Designing a minibinder against the AP complex sigma subunit

How can a small helical protein cover a greasy patch that is bordered by charges of both signs? That was the problem posed by this site on the sigma subunit of an AP complex from Opisthokonta. Burying nonpolar side chains is generally favorable, but covering a charged group takes away its water, a cost that a suitable partner has to offset. Every statement about binding here rests on computed structures and computed assessments of their interfaces, and none on experiment.

Target sequence: MIKEILIFNNHGKPRLSKFYQPYSEDTQQEIIRETFHLVSKRDENVCNFLEGGLLIGGFDNKLIYRHYTTLYFVFCVDSSESELGILDLIQVFVETLDKCFENVCELDLIFHVDKVHSILAEIVMGGMVLETNMNEIVTQIDAQNKLEKSEV

Starting binder, 94 residues: MEEYRERLDRILEIKDELSEEELREIRSRFLEKLREEMIKVFRDRPRQLRKYLEYFEKFPELDVDDQIFFLKDVAIQIEKIIEENREERRRRHQ

On the target, Leu107, Ile110 and Phe111 formed a nonpolar helical surface, with the acidic Glu102, Glu106 and Asp108 nearby. His11, Lys13 and Arg15 made up a more basic flank. The binder met this site mainly through helices 3 and 4, with smaller contributions from the loop between them and from helix 1. All replacements were in the binder. Each mutant was built from the running best, initially the starting design, and compared with it.

Mutant 1. The model output for Asp66→Gln with Gln77→Asp was greatly impaired binding, and the starting design was kept. In helix 4, Asp66 had formed salt bridges with target Lys13 and Arg15, while Gln77 had rested against target Cys105. The mutant could not be placed reliably on the target. Glutamine cannot supply the lost negative charge, and the new aspartate may have been unwelcome near the target's acidic residues, but the two effects could not be separated.

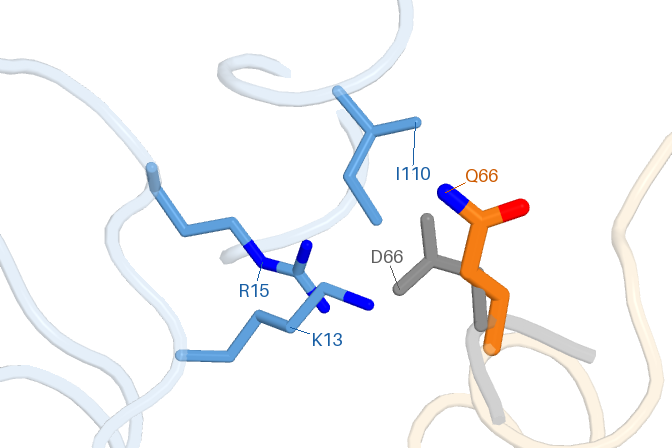
Asp66→Gln near target Lys13, Arg15 and Ile110, with the old side chain in gray, the new one in orange and target residues in blue. In every panel, a dashed line is a polar contact in that particular model; the text follows the consensus of the predictions, so the two can differ.

Mutant 2. Scoring Asp65→Glu with Asp73→Ala suggested better binding, and this became the running best. Both positions lay in helix 4. Asp65 had lacked a steady partner, whereas the longer glutamate reached target Lys13 and formed a salt bridge. Asp73 had hydrogen-bonded to the backbone of target Leu107, but it also held a negative charge close to target Glu106. Alanine gave up the hydrogen bond, removed the like charge and still touched Leu107. The new ion pair, the relief of repulsion or both could explain the gain.

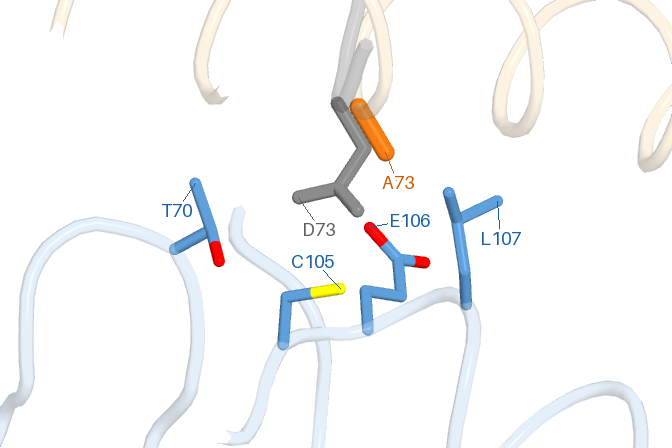
Asp73→Ala among target Thr70, Cys105, Glu106 and Leu107.

Mutant 3. Computed binding for Ala73→Trp was far weaker, so alanine stayed. Tryptophan kept the contact with target Leu107 and added one with Cys105, but the whole binder shifted. Helix 4 and its neighborhood gained contacts with target Lys13 and Glu106, while binder Arg47, Lys51 and Tyr52 lost their packing against target Glu102, Asp108 and Cys105, respectively. The large ring probably acted as a wedge that unseated helix 3.

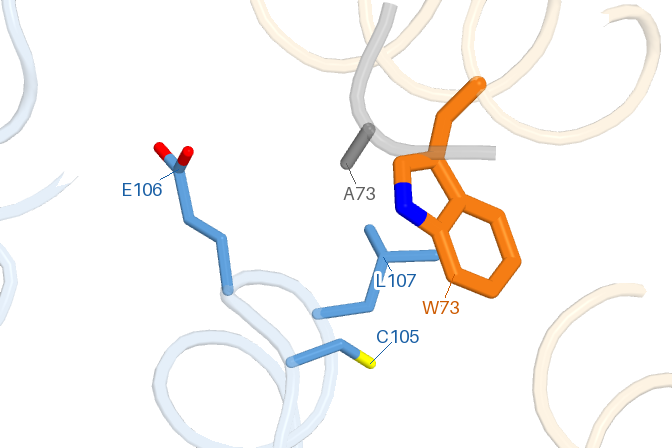
Ala73→Trp beside target Cys105, Glu106 and Leu107.

Mutant 4. For Lys58→Glu, the prediction was essentially no change from the running best, and the replacement was not kept. Both side chains lay against target Phe111 from helix 3. Since reversing the charge mattered so little, the contact probably depended on the methylene groups that lysine and glutamate share.

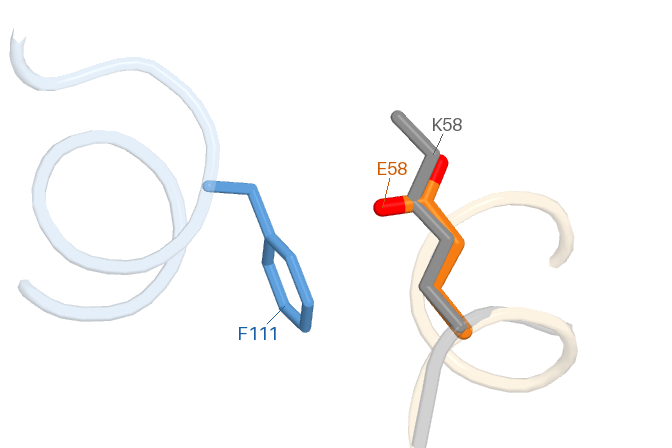
Lys58→Glu next to target Phe111.

Mutant 5. With Arg47→Tyr and Phe69→Thr in place, predicted binding was weaker than for the running best, which was retained. In helix 3, tyrosine still touched target Glu102 but could not reproduce arginine's salt bridge. In helix 4, Phe69 had covered target His11 and Lys13, whereas the small threonine met Glu106 instead. Binder Lys72 also lost its hydrogen bond to target His11, and binder Ile76 its contact with target Thr70. Either replacement could have contributed to the decline.

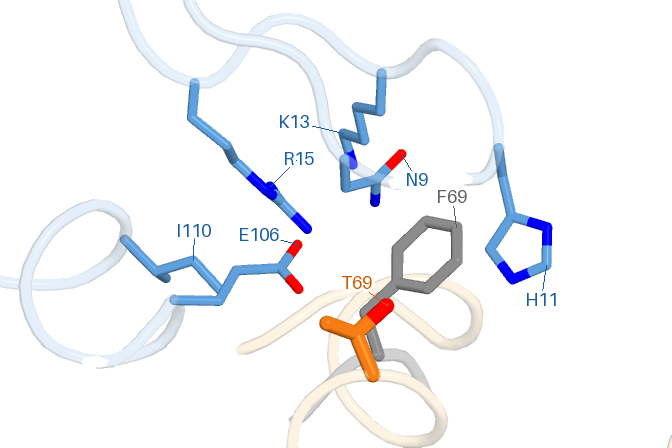
Phe69→Thr with target His11, Lys13, Glu106 and their neighbors.

Mutant 6. Lys51→Glu with Phe70→Leu amounted to a severe downgrade in modelled binding and was discarded. No trustworthy arrangement of the complex emerged. From helix 3, Lys51 had formed a salt bridge with target Asp108 and a hydrogen bond to the backbone of target Phe101. Glutamate would face a like charge and could not donate that bond. From helix 4, Phe70 had covered target Leu107 and Phe111, which the smaller leucine might do less well. The damage could not be assigned to one replacement.

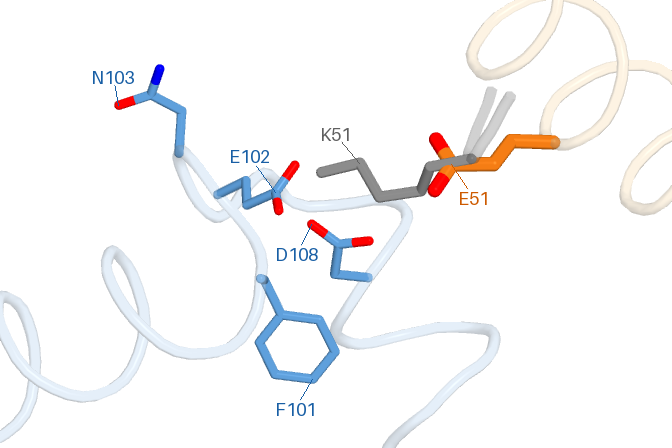
Lys51→Glu near target Phe101, Glu102, Asn103 and Asp108.

Mutant 7. The model output for Phe69→Tyr was practically unaltered binding, and phenylalanine was retained. Tyrosine lay against target His11 and Lys13 just as phenylalanine had. The ring seemed to do the work, with the added hydroxyl tolerated but bringing no evident benefit.

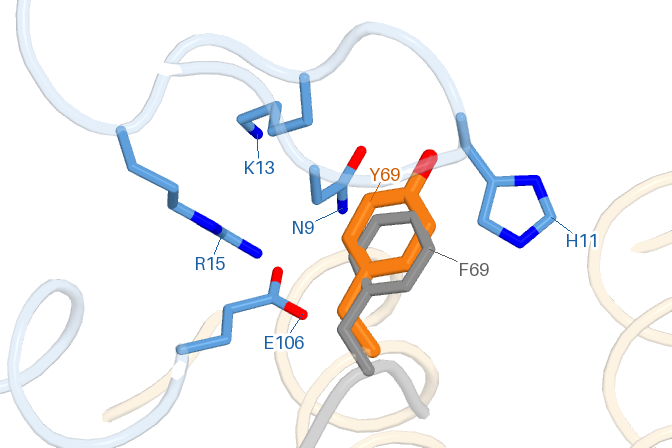
Phe69→Tyr with target Asn9, His11, Lys13, Arg15 and Glu106.

Mutant 8. Scoring Lys51→Glu with Ala73→Met suggested much poorer binding, and neither was kept. The model again failed to settle on a binding position. The recurrence of Glu51 strengthened the suspicion that target Asp108 needed a positive partner. However, methionine also added bulk against target Leu107, where tryptophan had fared badly, so the charge reversal was not proven responsible.

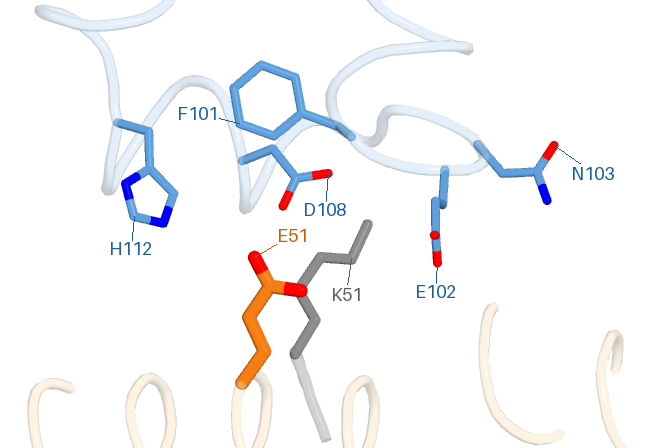
Lys51→Glu with target Phe101, Glu102, Asn103, Asp108 and His112.

Mutant 9. Computed binding for Gln77→Phe was far weaker, leaving the running best unchanged. Glutamine had touched target Cys105, and with phenylalanine there was no dependable model of the complex. A rigid ring may have fitted poorly against this target loop. Together with mutant 1, the result hinted that a flexible, neutral side chain suited the position, although the modest original contact did not explain so large a loss.

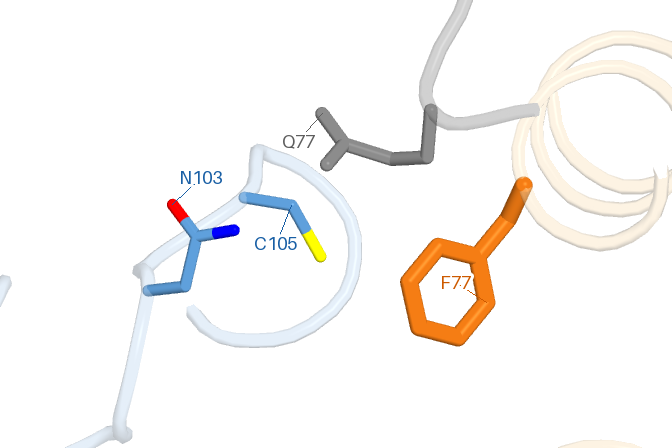
Gln77→Phe near target Asn103 and Cys105.

Mutant 10. Leu62→Trp was predicted to be a major regression from the running best and was dropped. Leu62, in the loop between helices 3 and 4, had nestled against target Phe111. The mutant's placement was too uncertain to assign new contacts. Tryptophan is also hydrophobic, so the likelier difficulty was its size and shape, which may have crowded the target or distorted the binder's loop.

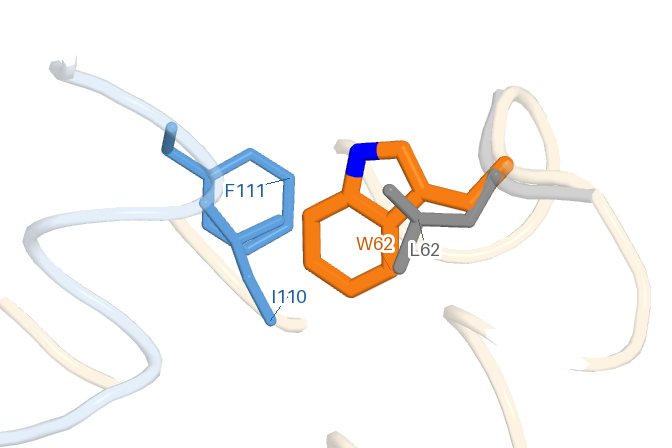
Leu62→Trp near target Ile110 and Phe111, with the mutant laid onto the earlier design's pose.

Mutant 11. With Lys80→Met in place, predicted binding was stronger, and this became the running best. Lys80 in helix 4 had hydrogen-bonded to target Asn103, whereas methionine had no steady target partner. Elsewhere, binder Leu62 gained a contact with target Ile110. The local contacts did not explain the improvement. Methionine may have stabilized the helix or allowed the binder to settle a little differently.

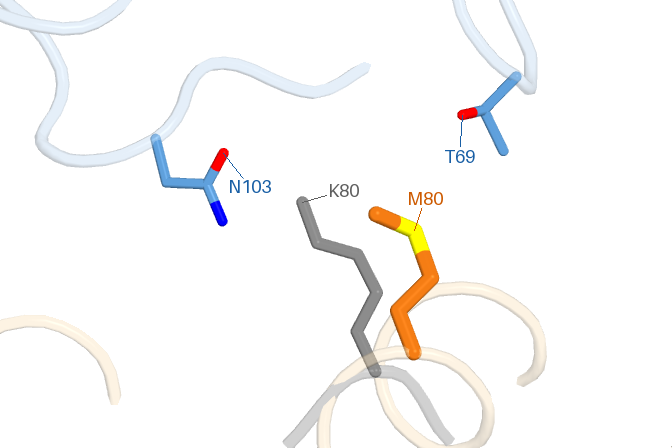
Lys80→Met with target Thr69 and Asn103.

Mutant 12. Leu12→Arg came out as a large downgrade in modelled binding and was not adopted. Leu12 in helix 1 had only grazed target His11, and arginine made no lasting contact. Yet binder Asp9 and Lys72 both lost hydrogen bonds to His11, and binder Leu62 lost its contact with target Ile110. These wider losses suggested that leucine helped hold the binder's own helices in position, a job poorly suited to a charged side chain.

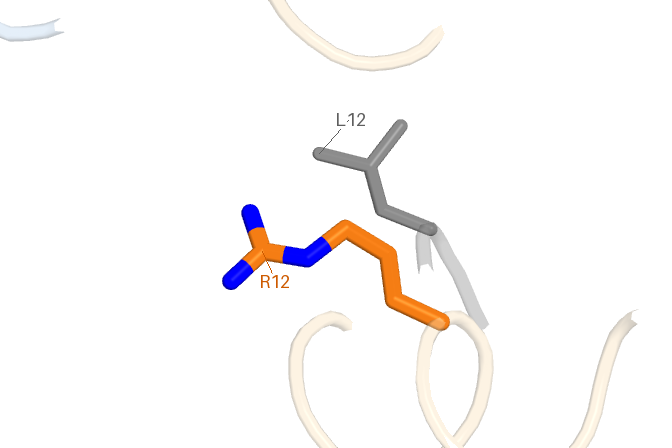
Leu12→Arg, with the old binder laid onto the new pose and no target residue close enough to be drawn.

Mutant 13. The model output for Lys58→Arg was essentially unaltered binding, so the running best stood. Arginine leaned on target Phe111, as lysine and glutamate had. All three offer an aliphatic stretch, and the group at the tip appeared to matter little.

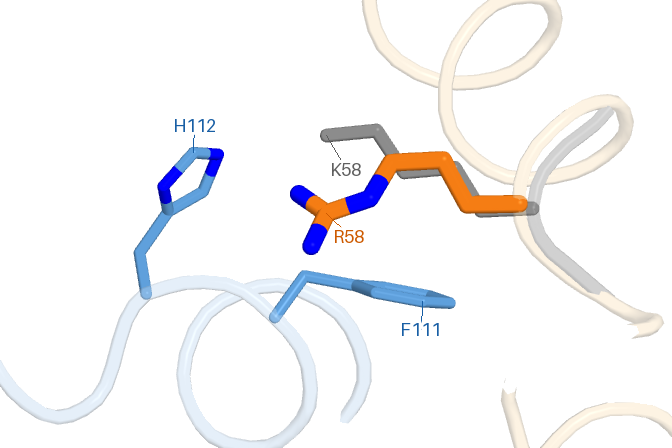
Lys58→Arg beside target Phe111 and His112.

Mutant 14. Scoring Tyr55→Phe, Glu65→Gln and Phe69→Tyr together suggested much poorer binding, and the set was rejected. In helix 3, Phe55 preserved the packing against target Leu107, Asp108, Phe111 and His112, but lacked the hydroxyl that had hydrogen-bonded to Asp108. Gln65 only brushed target Lys13, with the salt bridge gone, while Tyr69 kept the usual ring contacts. Binder Asp9 also lost its bond to target His11, and binder Leu62 its contact with target Ile110. Since Phe69→Tyr had been neutral alone, suspicion fell on the lost hydroxyl, the lost charge or both.

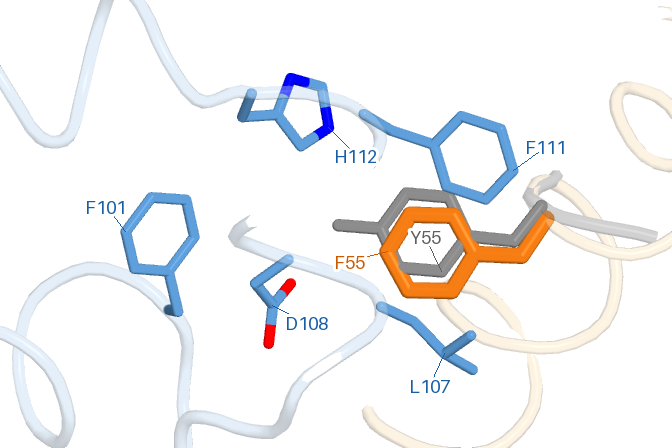
Tyr55→Phe among target Phe101, Leu107, Asp108, Phe111 and His112.

Mutant 15. Computed binding for Lys51→Ile with Tyr55→Phe was far weaker, and neither was carried forward. No convincing docked structure resulted. The pair removed both the salt bridge and the hydrogen bond that helix 3 had offered target Asp108, along with the bond to the backbone of target Phe101. Covering a carboxylate with nonpolar groups would be costly, which could explain the result, though neither replacement was tested alone.

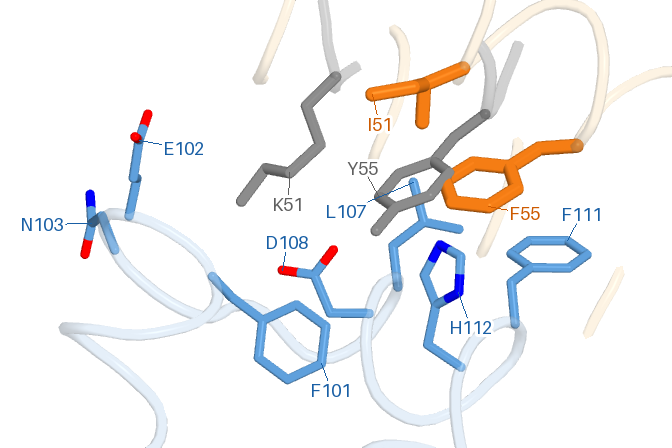
Tyr55→Phe and Lys51→Ile with target Phe101, Leu107, Asp108, Phe111 and their neighbors.

Mutant 16. For Glu2→Ser, Asp9→Glu and Phe69→Tyr, the prediction was no real change from the running best, which remained in place. Position 2 in helix 1 had no steady target contact before or after, and Tyr69 again covered target His11 and Lys13. Glu9, also in helix 1, did not maintain the hydrogen bond that Asp9 had made to His11. That peripheral bond therefore seemed dispensable.

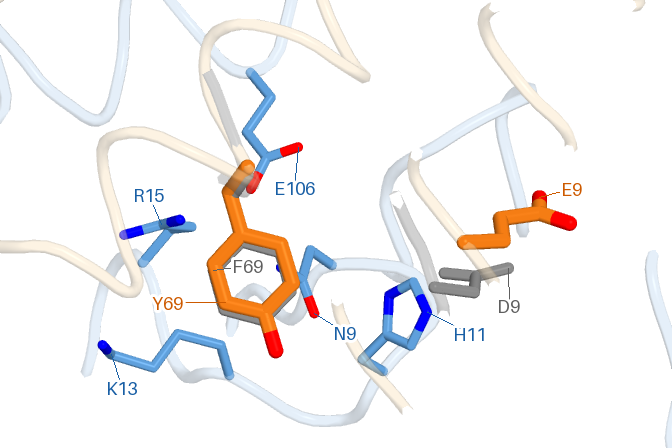
Phe69→Tyr and Asp9→Glu with target Asn9, His11, Lys13, Arg15 and Glu106.

Mutant 17. With Phe70→Thr in place, predicted binding was far weaker than for the running best, so phenylalanine stayed. The mutant found no well-defined seat on the target. Threonine is small, partly polar and less favorable in a helix, and it probably could not replace the ring's cover of target Leu107 and Phe111. This agreed with mutant 6, in which the same position had also been made smaller.

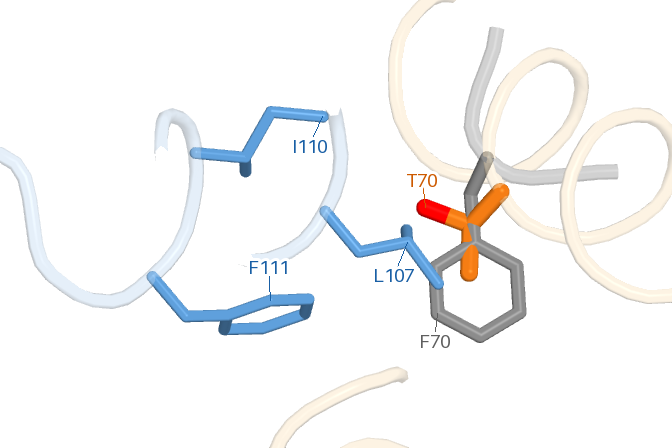
Phe70→Thr near target Leu107, Ile110 and Phe111.

Mutant 18. Lys58→Arg, Lys72→Ile and Val74→Ala together were an upgrade in modelled binding and became the running best. Arg58 kept the contact with target Phe111. In helix 4, Ile72 gave up lysine's hydrogen bond to target His11 but still lay against it, and Ala74 made only a glancing contact with target Leu107, where valine had packed. Lys58→Arg had been neutral alone, so the gain probably involved one or both of the others. The contacts offered no clear explanation, although less charge beside His11 or alanine's preference for helices might have helped.

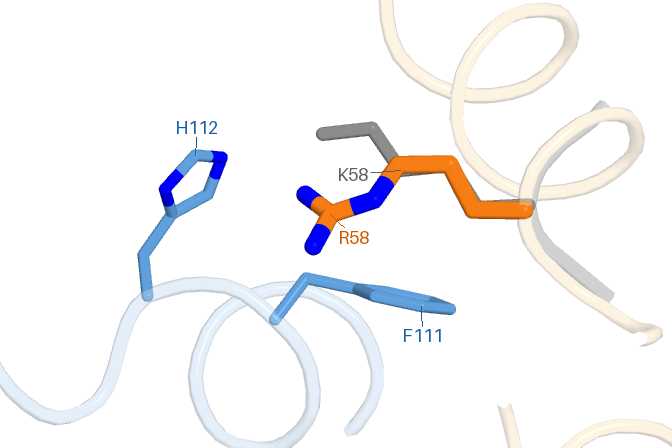
Lys58→Arg with target Phe111 and His112.

Mutant 18 was the best design overall, with a confidently modelled interface and far better predicted binding than the starting design. It carried Lys58→Arg, Asp65→Glu, Lys72→Ile, Asp73→Ala, Val74→Ala and Lys80→Met.

Final binder: MEEYRERLDRILEIKDELSEEELREIRSRFLEKLREEMIKVFRDRPRQLRKYLEYFERFPELDVEDQIFFLIAAAIQIEMIIEENREERRRRHQ

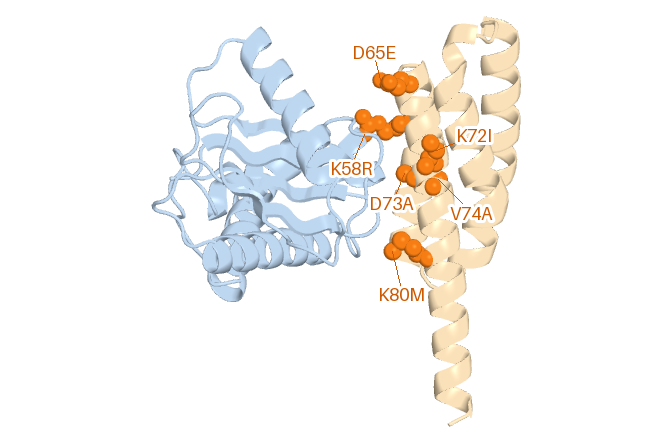
The whole final complex, with the target in pale blue, the binder in pale orange and the side chains that differ from the start as orange spheres.

What, then, did this target want from a binder? The predictions favored close nonpolar cover of target Leu107, Ile110 and Phe111, supplied by the aromatic binder residues Tyr52, Tyr55 and Phe70 and the moderately sized Leu62. Position 73, close to target Glu106 and Leu107, did best when small and uncharged. Position 58 accepted any of the long side chains tried, whatever their charge.

Around this center, the predictions favored matched polar partners, although that evidence came mostly from combined replacements. On the acidic side, binder Lys51 and the hydroxyl of Tyr55 served target Asp108, and binder Arg47 paired with target Glu102. On the basic flank, binder Glu65 and Asp66 met target Lys13, with Asp66 also reaching Arg15, and either phenylalanine or tyrosine at position 69 covered target His11 and Lys13. Hydrogen bonds from binder positions 9, 72 and 80 appeared expendable.

The predictions argued against bulky rings at binder positions 62, 73 and 77, a smaller side chain at 70 and arginine in place of Leu12. They also disfavored designs that set an acid beside target Glu106 or Asp108, or left Asp108 without its polar partners.